The target was the glycan binding protein Y3-like domain-containing protein from Monilinia vaccinii-corymbosi.

Target sequence: MKLFNLSIFTVLSLTSSTAHADCFTTGYVGVPSLAYNQIEKICGEDLAGNLAINLSKGKCLPLQSFHYDFTIYNLKKGQNSLSVGDCVAYMKKQIACSRGGDTSYSNIGWRFVADPNAGDCLH

Starting minibinder sequence: MSVKLTPEEREEARRLIRRMREESGPRAARRVVAYFRWRFQEPDHDPDDPGSIYSLASRLDDIASRLNGEPVDEAEFAALLDQLEAAVNA

Predicted structure:
């Protein structure tokens, strides 16, 4: 019973996600539900995949009265690959911040930004 | 030291820098700086060249991205914009 319980706790610990996001304290107040509906598509089509050392990649999601700017940054000292699942999970933590968030996760070597802004996409 | 831009790229870069100056501070300029950084990045950039378009844009992005009451050096941001503009025009 003790060894079985310890194994269960170990597995659960390995599946726990990082809990925090570094939220912006100023800026436009977004609508997380609108971004949640689109983030799997954006990650799958635009953001996930391989990125060389020191590079970043972005996508603007236009919404009716505002937009979200999403950016990922490779923090590794070499090429890094981002799965769609990780892209969705970590970006959702930023989207959950009412004014967006910008968080570096050194354990996976990625920085994620979700930034709601007034007006239209720049591109 | 600097990447040679096409005339069209140089005009785009100038327009974005003008947009960064028009915002009401570094945090307000953040989305323009972030776009500029990945739009004009190069896979083989020299990370040790502090005067390159890539390095200057990266430093601007670091200032614009400071969170949660960290001091933002507006004079440093403005000086970096001047250096970035000079690099774009070179």
């Amino acid at each position: 019973m003790k060894l079985f319980n310890l194994s269960i706790f170990t597995v659960l610990s390995l599946t726990s996600s990082t809990a925090h996001a570094d939220c912006f304290t100023t800026g436009y107040v977004g609508v997380p539900s609108l971004a949640y509906n689109q983030i799997e598509k954006i990650c799958g089509e635009d953001l996930a995949g391989n990125l060389a050392i020191n590079l970043s990649k972005g996508k603007c999601l236009p919404l009716q009265s505002f937009h979200y700017d999403f950016t990922i940054y490779n923090l590794k000292k070499g090429q890094n690959s981002l799965s769609v699942g990780d892209c969705v999970a970590y970006m959702k933590k930023q989207i959950a911040c009412s004014r967006g968030g910008d968080t570096s996760y050194s354990n996976i070597g990625w920085r994620f930004v979700a930034d709601p802004n007034a007006g239209d996409c720049l591109h | 030291m600097s990447v040679k831009l096409t005339p069209e790229e140089r005009e785009e870069a100038r327009r974005l820098i003008r947009r960064m100056r028009e915002e009401s501070g570094p945090r307000a300029a953040r989305r323009v700086v972030a776009y500029f950084r990945w739009r004009f990045q190069e896979p083989d950039h020299d990370p040790d060249d502090p005067g390159s378009i890539y390095s200057l844009a990266s430093r601007l992005d670091d200032i614009a991205s400071r969170l949660n009451g960290e001091p933002v050096d507006e004079a440093e941001f403005a000086a970096l914009l001047d250096q970035l503009e000079a690099a774009v025009n070179a």

Nothing here was measured at the bench; every structure and every effect on binding was a model's prediction.

## Trial 1: R30M

Let's begin in the binder's second helix, where R30 rested against the target's F24 and formed a salt bridge with its D115. For the R30M variant, the predicted strength of binding grew, and it became the parent, the design on which further mutations were made.

Methionine gave up the salt bridge but touched both F24 and V113. Elsewhere, binder R27 gained a hydrogen bond to the backbone of target R99, and binder D61 a salt bridge with target R111. A nonpolar side chain probably suited this hydrophobic patch, though those new polar contacts may have helped too.

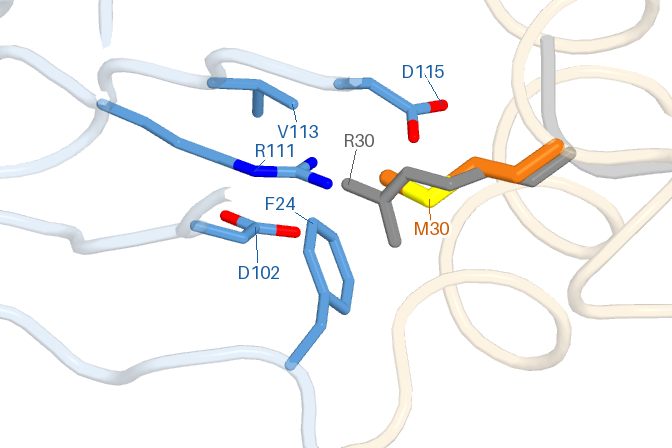
R30M, with the old side chain in gray, the new one in orange, and target residues including F24, V113 and D115 in blue. These views use one predicted model apiece and draw its polar contacts as dashes; the description keeps to bonds found in a majority of the models.

## Trial 2: R31D

Next door, binder R31 lay against the target's H67, D69, N117 and L122, hydrogen bonding to H67 and the backbone of D120. Per the model, R31D probably lowered affinity sharply. No reliable bound arrangement emerged. A likely reason was repulsion between the new carboxylate and the target's acidic D69 and D115.

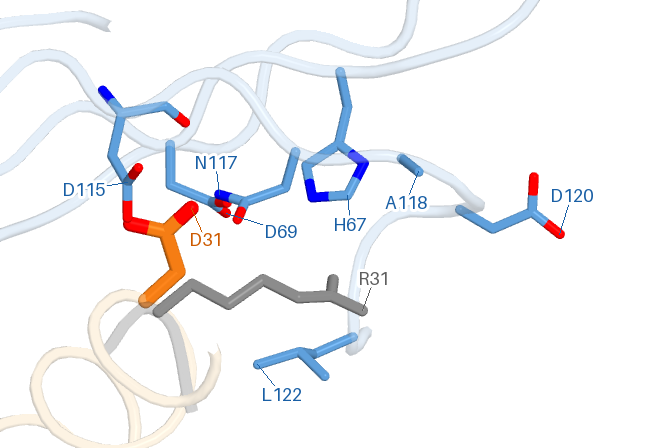
R31D laid onto the parent's pose, near target H67, D69 and D115.

## Trial 3: R31I

R31I put a branched hydrocarbon in place of the same arginine, beside target H67, D69 and N117. Carrying it, the binder was expected to attach far less firmly. The model could not place it with confidence. Isoleucine presumably left these polar neighbors without a hydrogen-bonding partner.

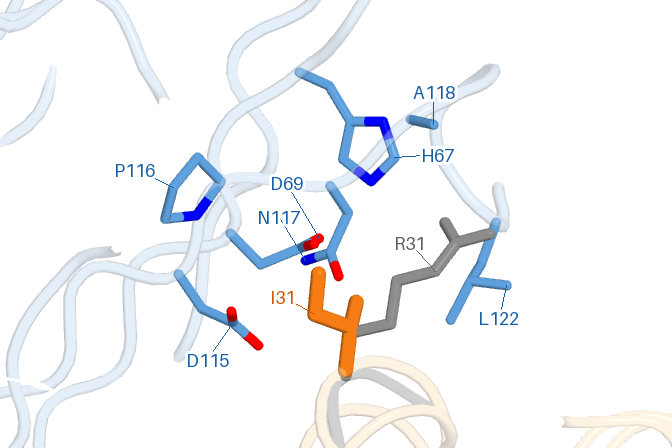
R31I overlaid on the parent's pose, with target D69, N117 and L122.

## Trial 4: Y35W

Further along the helix, binder Y35 leaned on the target's L122 and H123. With Y35W, computed binding came out much weaker than for the parent. Tryptophan touched only H123, and binder R31 lost its packing against target H67 and its bond to the D120 backbone. The larger ring may have unsettled the local fit.

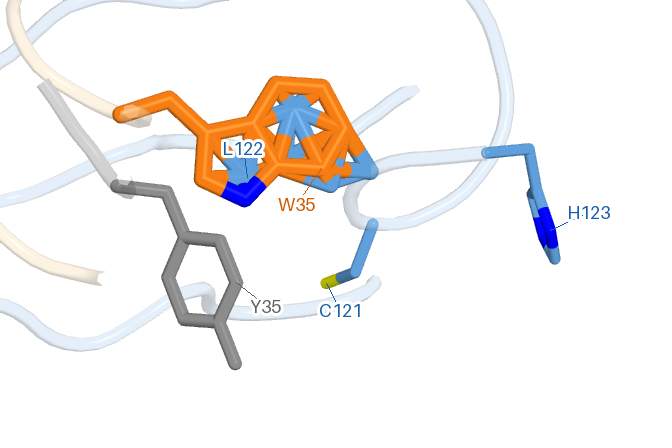
Y35W beside target C121, L122 and H123.

## Trial 5: R31S

What about serine at binder position 31, where arginine stretched from target H67 to L122? The model said R31S left the interface about as strong as before, so the parent stayed.

Serine hydrogen bonded to target D69, D115 and N117, while binder R27 lost its bond to target R99 and binder L67 its contact with target D102. The new bonds plausibly offset the losses, suggesting that polar partnering mattered more here than size.

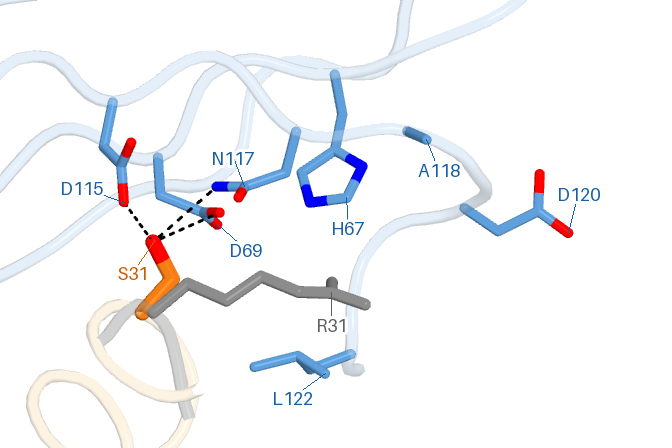
R31S among target residues including D69, D115 and N117.

## Trial 6: R37P

Binder R37, in the second helix, sat against target Y73, close to the like charge of target R111. For the R37P variant, the modelled strength of binding shrank greatly. No convincing complex formed. Proline lacks the backbone hydrogen that a helix relies on, and distortion probably outweighed any relief from repulsion.

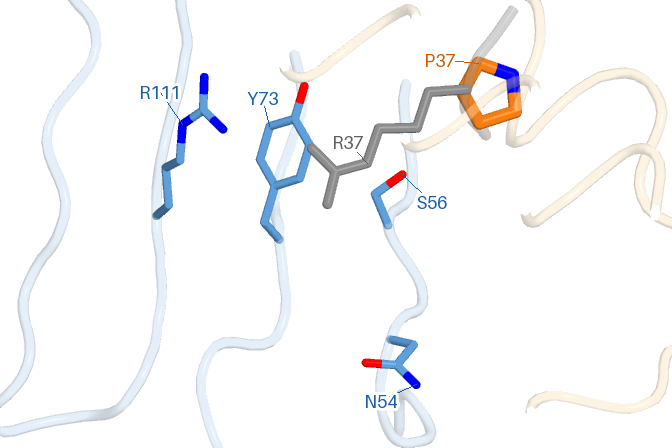
R37P with target N54, S56, Y73 and R111.

## Trial 7: N68L

In the parent, the loop residue N68 had no lasting contact with the target. Per the model, N68L probably reduced affinity. Leucine settled onto target D22 and F24, but binder L67 lost those same partners, and binder R27 lost its bond to target R99. The new contact seems to have displaced a useful neighbor.

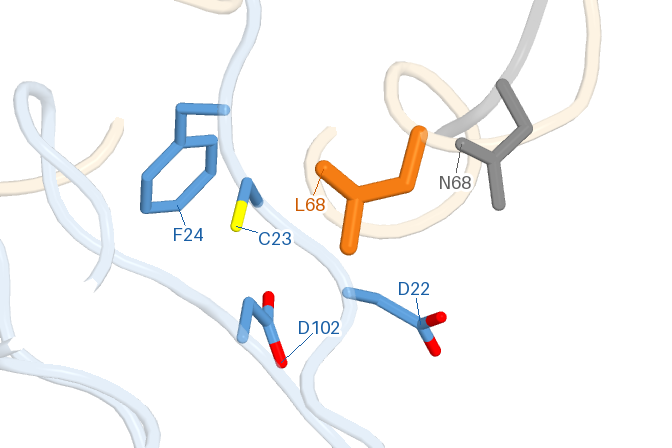
N68L near target D22 and F24, with the parent binder laid onto the new pose.

## Trial 8: D61G

Over in the third helix, binder D61 touched and hydrogen bonded to target Y73 and formed a salt bridge with target R111. Carrying D61G, the binder was predicted to hold on far more loosely. Its placement became uncertain. Glycine removed the side chain behind those contacts and may also have loosened the helix.

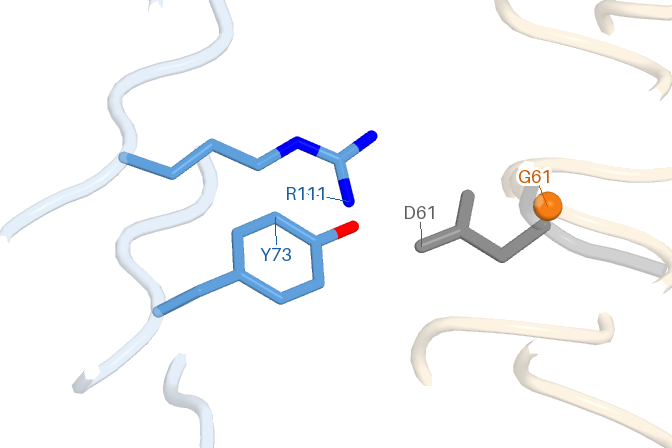
D61G superimposed on the parent's pose, beside target Y73 and R111.

## Trial 9: L67I

The binder's loop residue L67 nestled against target D22, F24 and D102. With L67I, predicted binding came out about equal to the parent's, and leucine stayed. Isoleucine kept D22 and F24 but not D102, so a hydrocarbon's contact with that aspartate was apparently worth little.

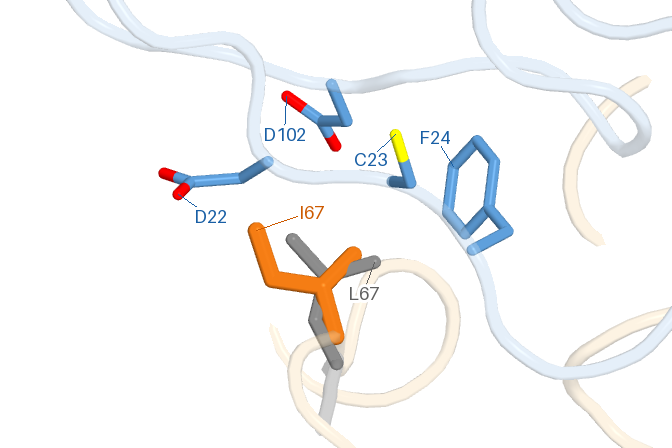
L67I beside target D22, F24 and D102.

## Trial 10: R31K

R31K exchanged one positive side chain for another, replacing the binder arginine that contacted target H67, D69, N117, D120 and L122. The model said this strengthened the interface, and R30M/R31K became the parent.

Lysine touched only D69 and N117, while binder R19 gained a contact with target L122 and binder W38 one with target H123. Perhaps the slimmer side chain kept a favorable charge near D69 while letting other residues settle in.

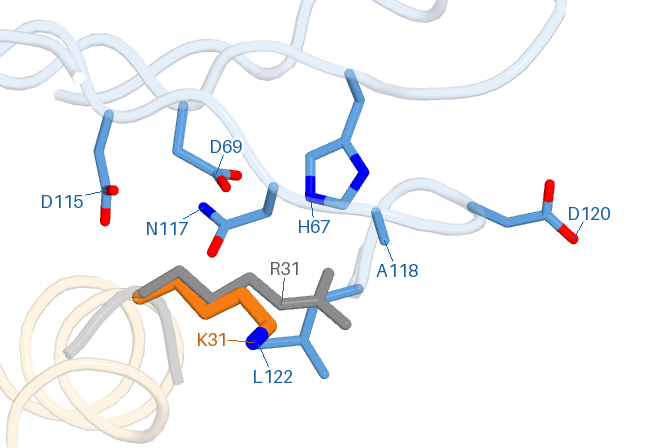
R31K with target H67, D69, N117 and L122.

## Trial 11: S65W

Binder S65, in the third helix, only grazed target F24, D102 and R111. For the S65W variant, the computed strength of binding fell steeply.

Tryptophan pressed against D102 and R111, and binder D61 gained contacts with target Y73. However, binder R19 let go of target L122, and binder R27 lost its packing on target T26 and its bond to R99. The bulky ring may have levered the binder away from those sites.

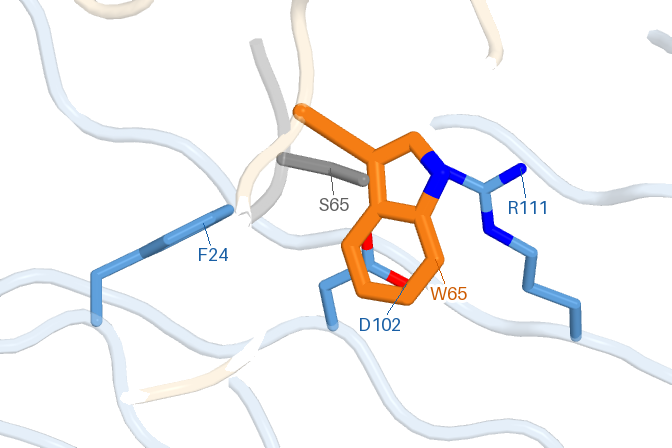
S65W next to target F24, D102 and R111.

## Trial 12: A34M

Back in the second helix, binder A34 just brushed target T71 and Y73. Per the model, A34M probably did little to affinity, and it was not kept.

Methionine reached target V113, while binder M30 traded V113 for D115. Binder D61 and S65 gained hydrogen bonds, but binder R27 and W38 lost some packing. The gains and losses seem to have cancelled.

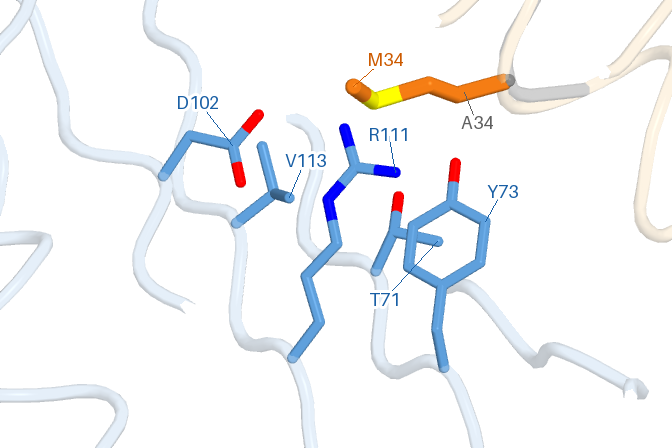
A34M with target T71, Y73 and V113.

## Trial 13: R27Q

Binder R27, also in the second helix, lay against target F24 and T26, hydrogen bonded to the backbones of T26 and R99, and paired with the charge of D115. Carrying R27Q, the binder was expected to attach much less firmly. The model found no dependable way to seat it. Glutamine, shorter and neutral, probably could not span that network.

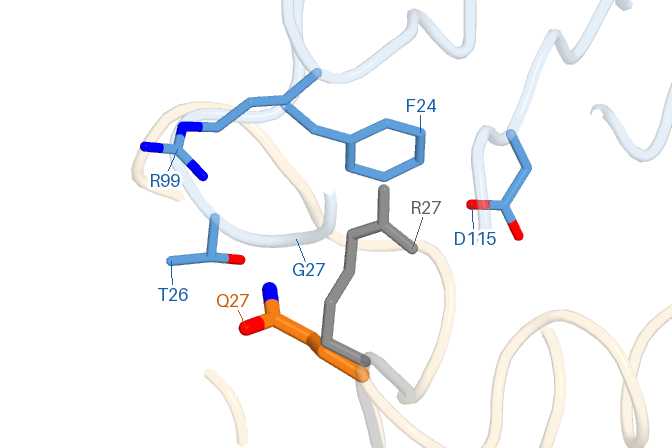
R27Q laid onto the parent's pose, with target T26, R99 and D115.

## Trial 14: L67E

L67E brought a negative charge to the binder's loop, where leucine touched target D22, F24 and D102. With this mutation, modelled binding came out roughly level with the parent's, and the parent was retained. Glutamate still touched F24 but sat near the like charge of D102. The contacts did not explain why that cost so little.

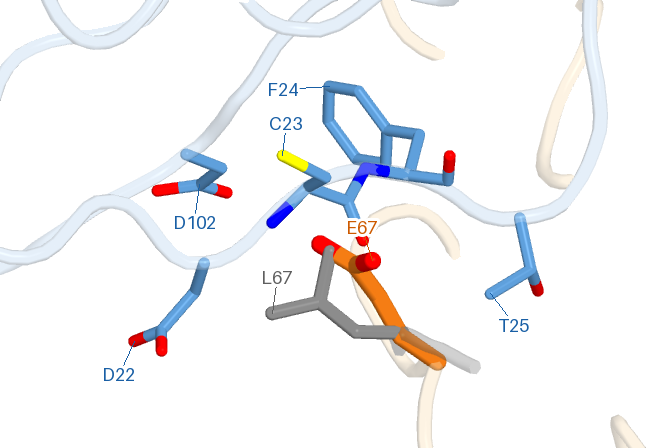
L67E near target D22, F24 and D102.

## Trial 15: Y35F

Y35F removed just the hydroxyl from the binder tyrosine that rested on target L122 and H123. The model said this weakened the interface severely. Phenylalanine kept only H123, binder R19 lost target L122, and binder P43 lost target L55. The hydroxyl may have helped position the ring, though no hydrogen bond to the target appeared that would account for so large an effect.

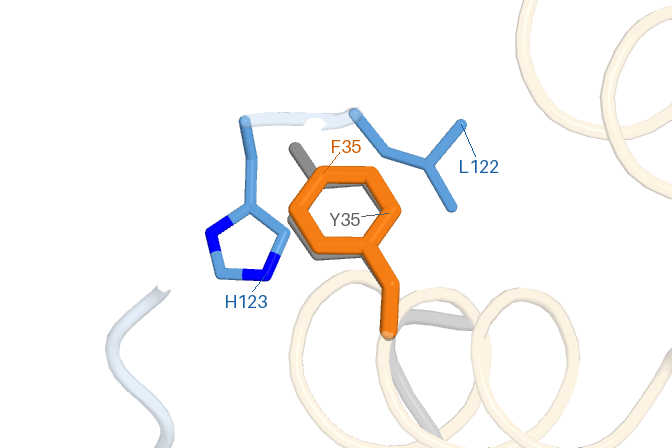
Y35F beside target L122 and H123.

## Trial 16: L67K

Now consider a positive charge in place of binder L67, against target D22, F24 and D102. For the L67K variant, the predicted strength of binding rose, making R30M/R31K/L67K the parent.

Lysine kept all of leucine's partners, added target C23, and formed both a salt bridge with D102 and a hydrogen bond to its backbone, although binder W38 lost target H123. Its hydrocarbon stem likely did leucine's job while its amine complemented the acidic surroundings.

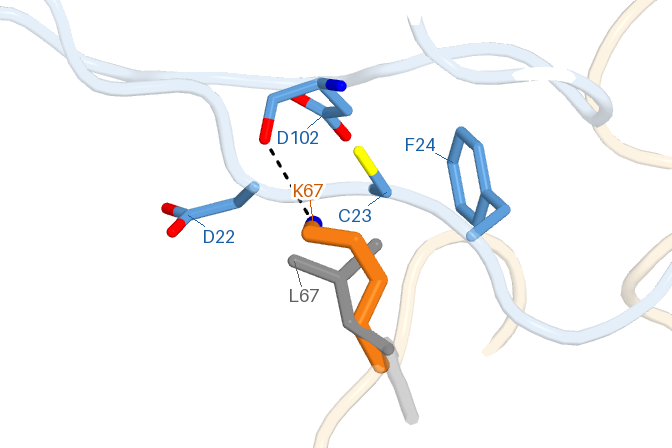
L67K with target D22, C23, F24 and D102.

## Trial 17: Y54D

The binder's Y54, in the third helix, lay against the target's N54. Per the model, Y54D probably left affinity about where it was, and tyrosine stayed. Aspartate made no persistent contact with the target, which suggested that the ring had contributed little.

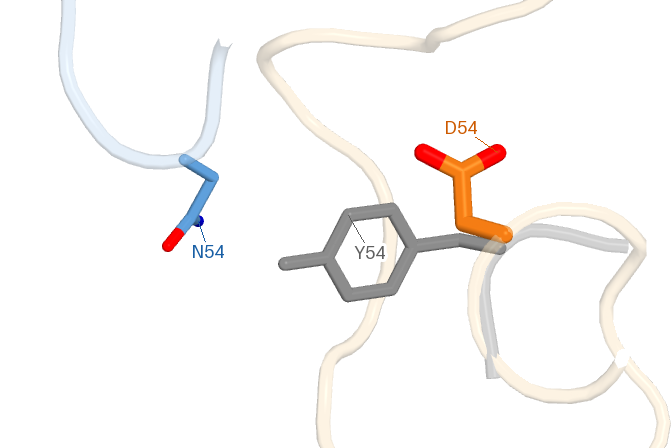
The binder's Y54D mutation beside target N54.

## Trial 18: D61Y

In this parent, binder D61 met the target through its salt bridge with R111. Carrying D61Y, the binder was predicted to grip far less firmly. No trustworthy bound structure resulted. Since both tiny glycine and bulky tyrosine fared badly here, the missing negative charge was the simplest explanation.

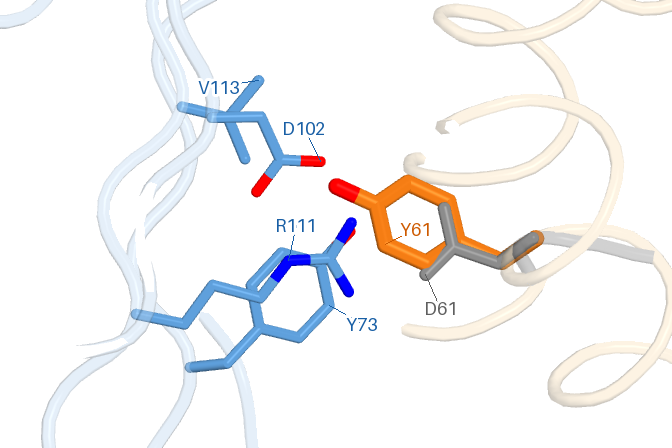
D61Y overlaid on the parent's pose, near target Y73 and R111.

## Trial 19: R27N

R27N placed a short amide where the binder's arginine engaged target F24, T26, R99 and D115. With it, computed binding came out far weaker than for the parent.

Asparagine found no stable partner. Binder S65 and R66 picked up contacts, but binder K31 lost target D69, and binder K67 lost target D22 and F24. As with glutamine, losing arginine's reach and charge probably removed an anchor.

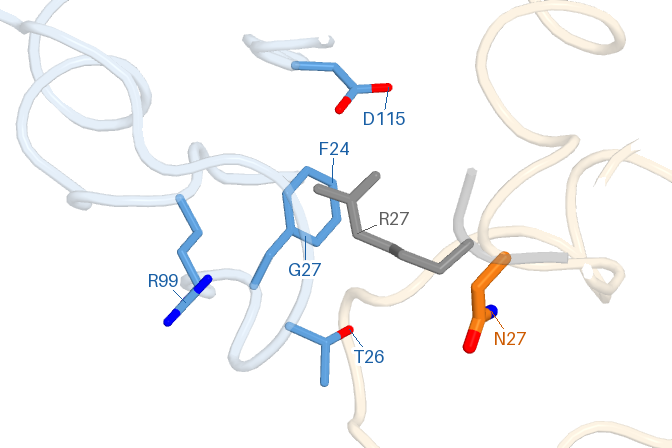
R27N with target F24, T26, R99 and D115.

## What the predictions favored

The best design overall was R30M/R31K/L67K, predicted to bind far better than the starting design, with a confidently modelled interface.

Final sequence: MSVKLTPEEREEARRLIRRMREESGPRAAMKVVAYFRWRFQEPDHDPDDPGSIYSLASRLDDIASRKNGEPVDEAEFAALLDQLEAAVNA

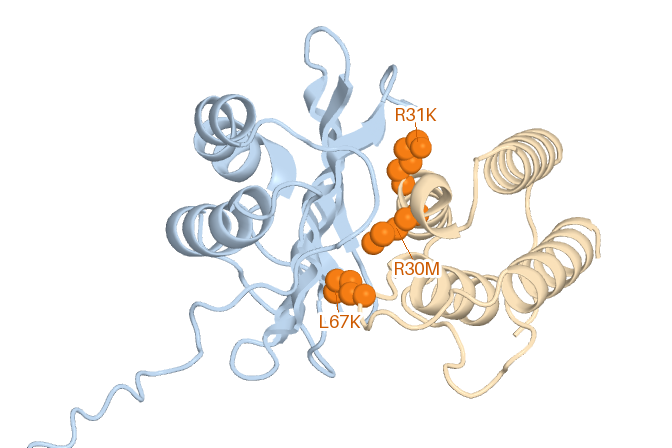
The whole final complex, with the target in pale blue, the binder in pale orange, and the side chains changed from the start as orange spheres.

So what did this target want? On the binder's second helix, the predictions favored arginine at 27, reaching the target's backbone and D115, and nonpolar methionine at 30, against target F24 and V113. At binder position 31, beside target D69 and N117, they favored a hydrogen-bond donor, with lysine ahead of arginine and serine. At 35, by target H123, tyrosine did far better than either aromatic replacement.

Beyond that helix, they favored complementary charges: binder D61 facing target R111, and binder K67 facing target D102. Position 67 tolerated other side chains, and the mutations tried at binder positions 34 and 54 made little difference.

The predictions argued against acidic or branched nonpolar side chains at binder position 31, neutral amides at 27, loss of the acid at 61, proline at 37 and tryptophan at 65. They also disfavored leucine at 68, where a new contact came at the expense of those the binder already had.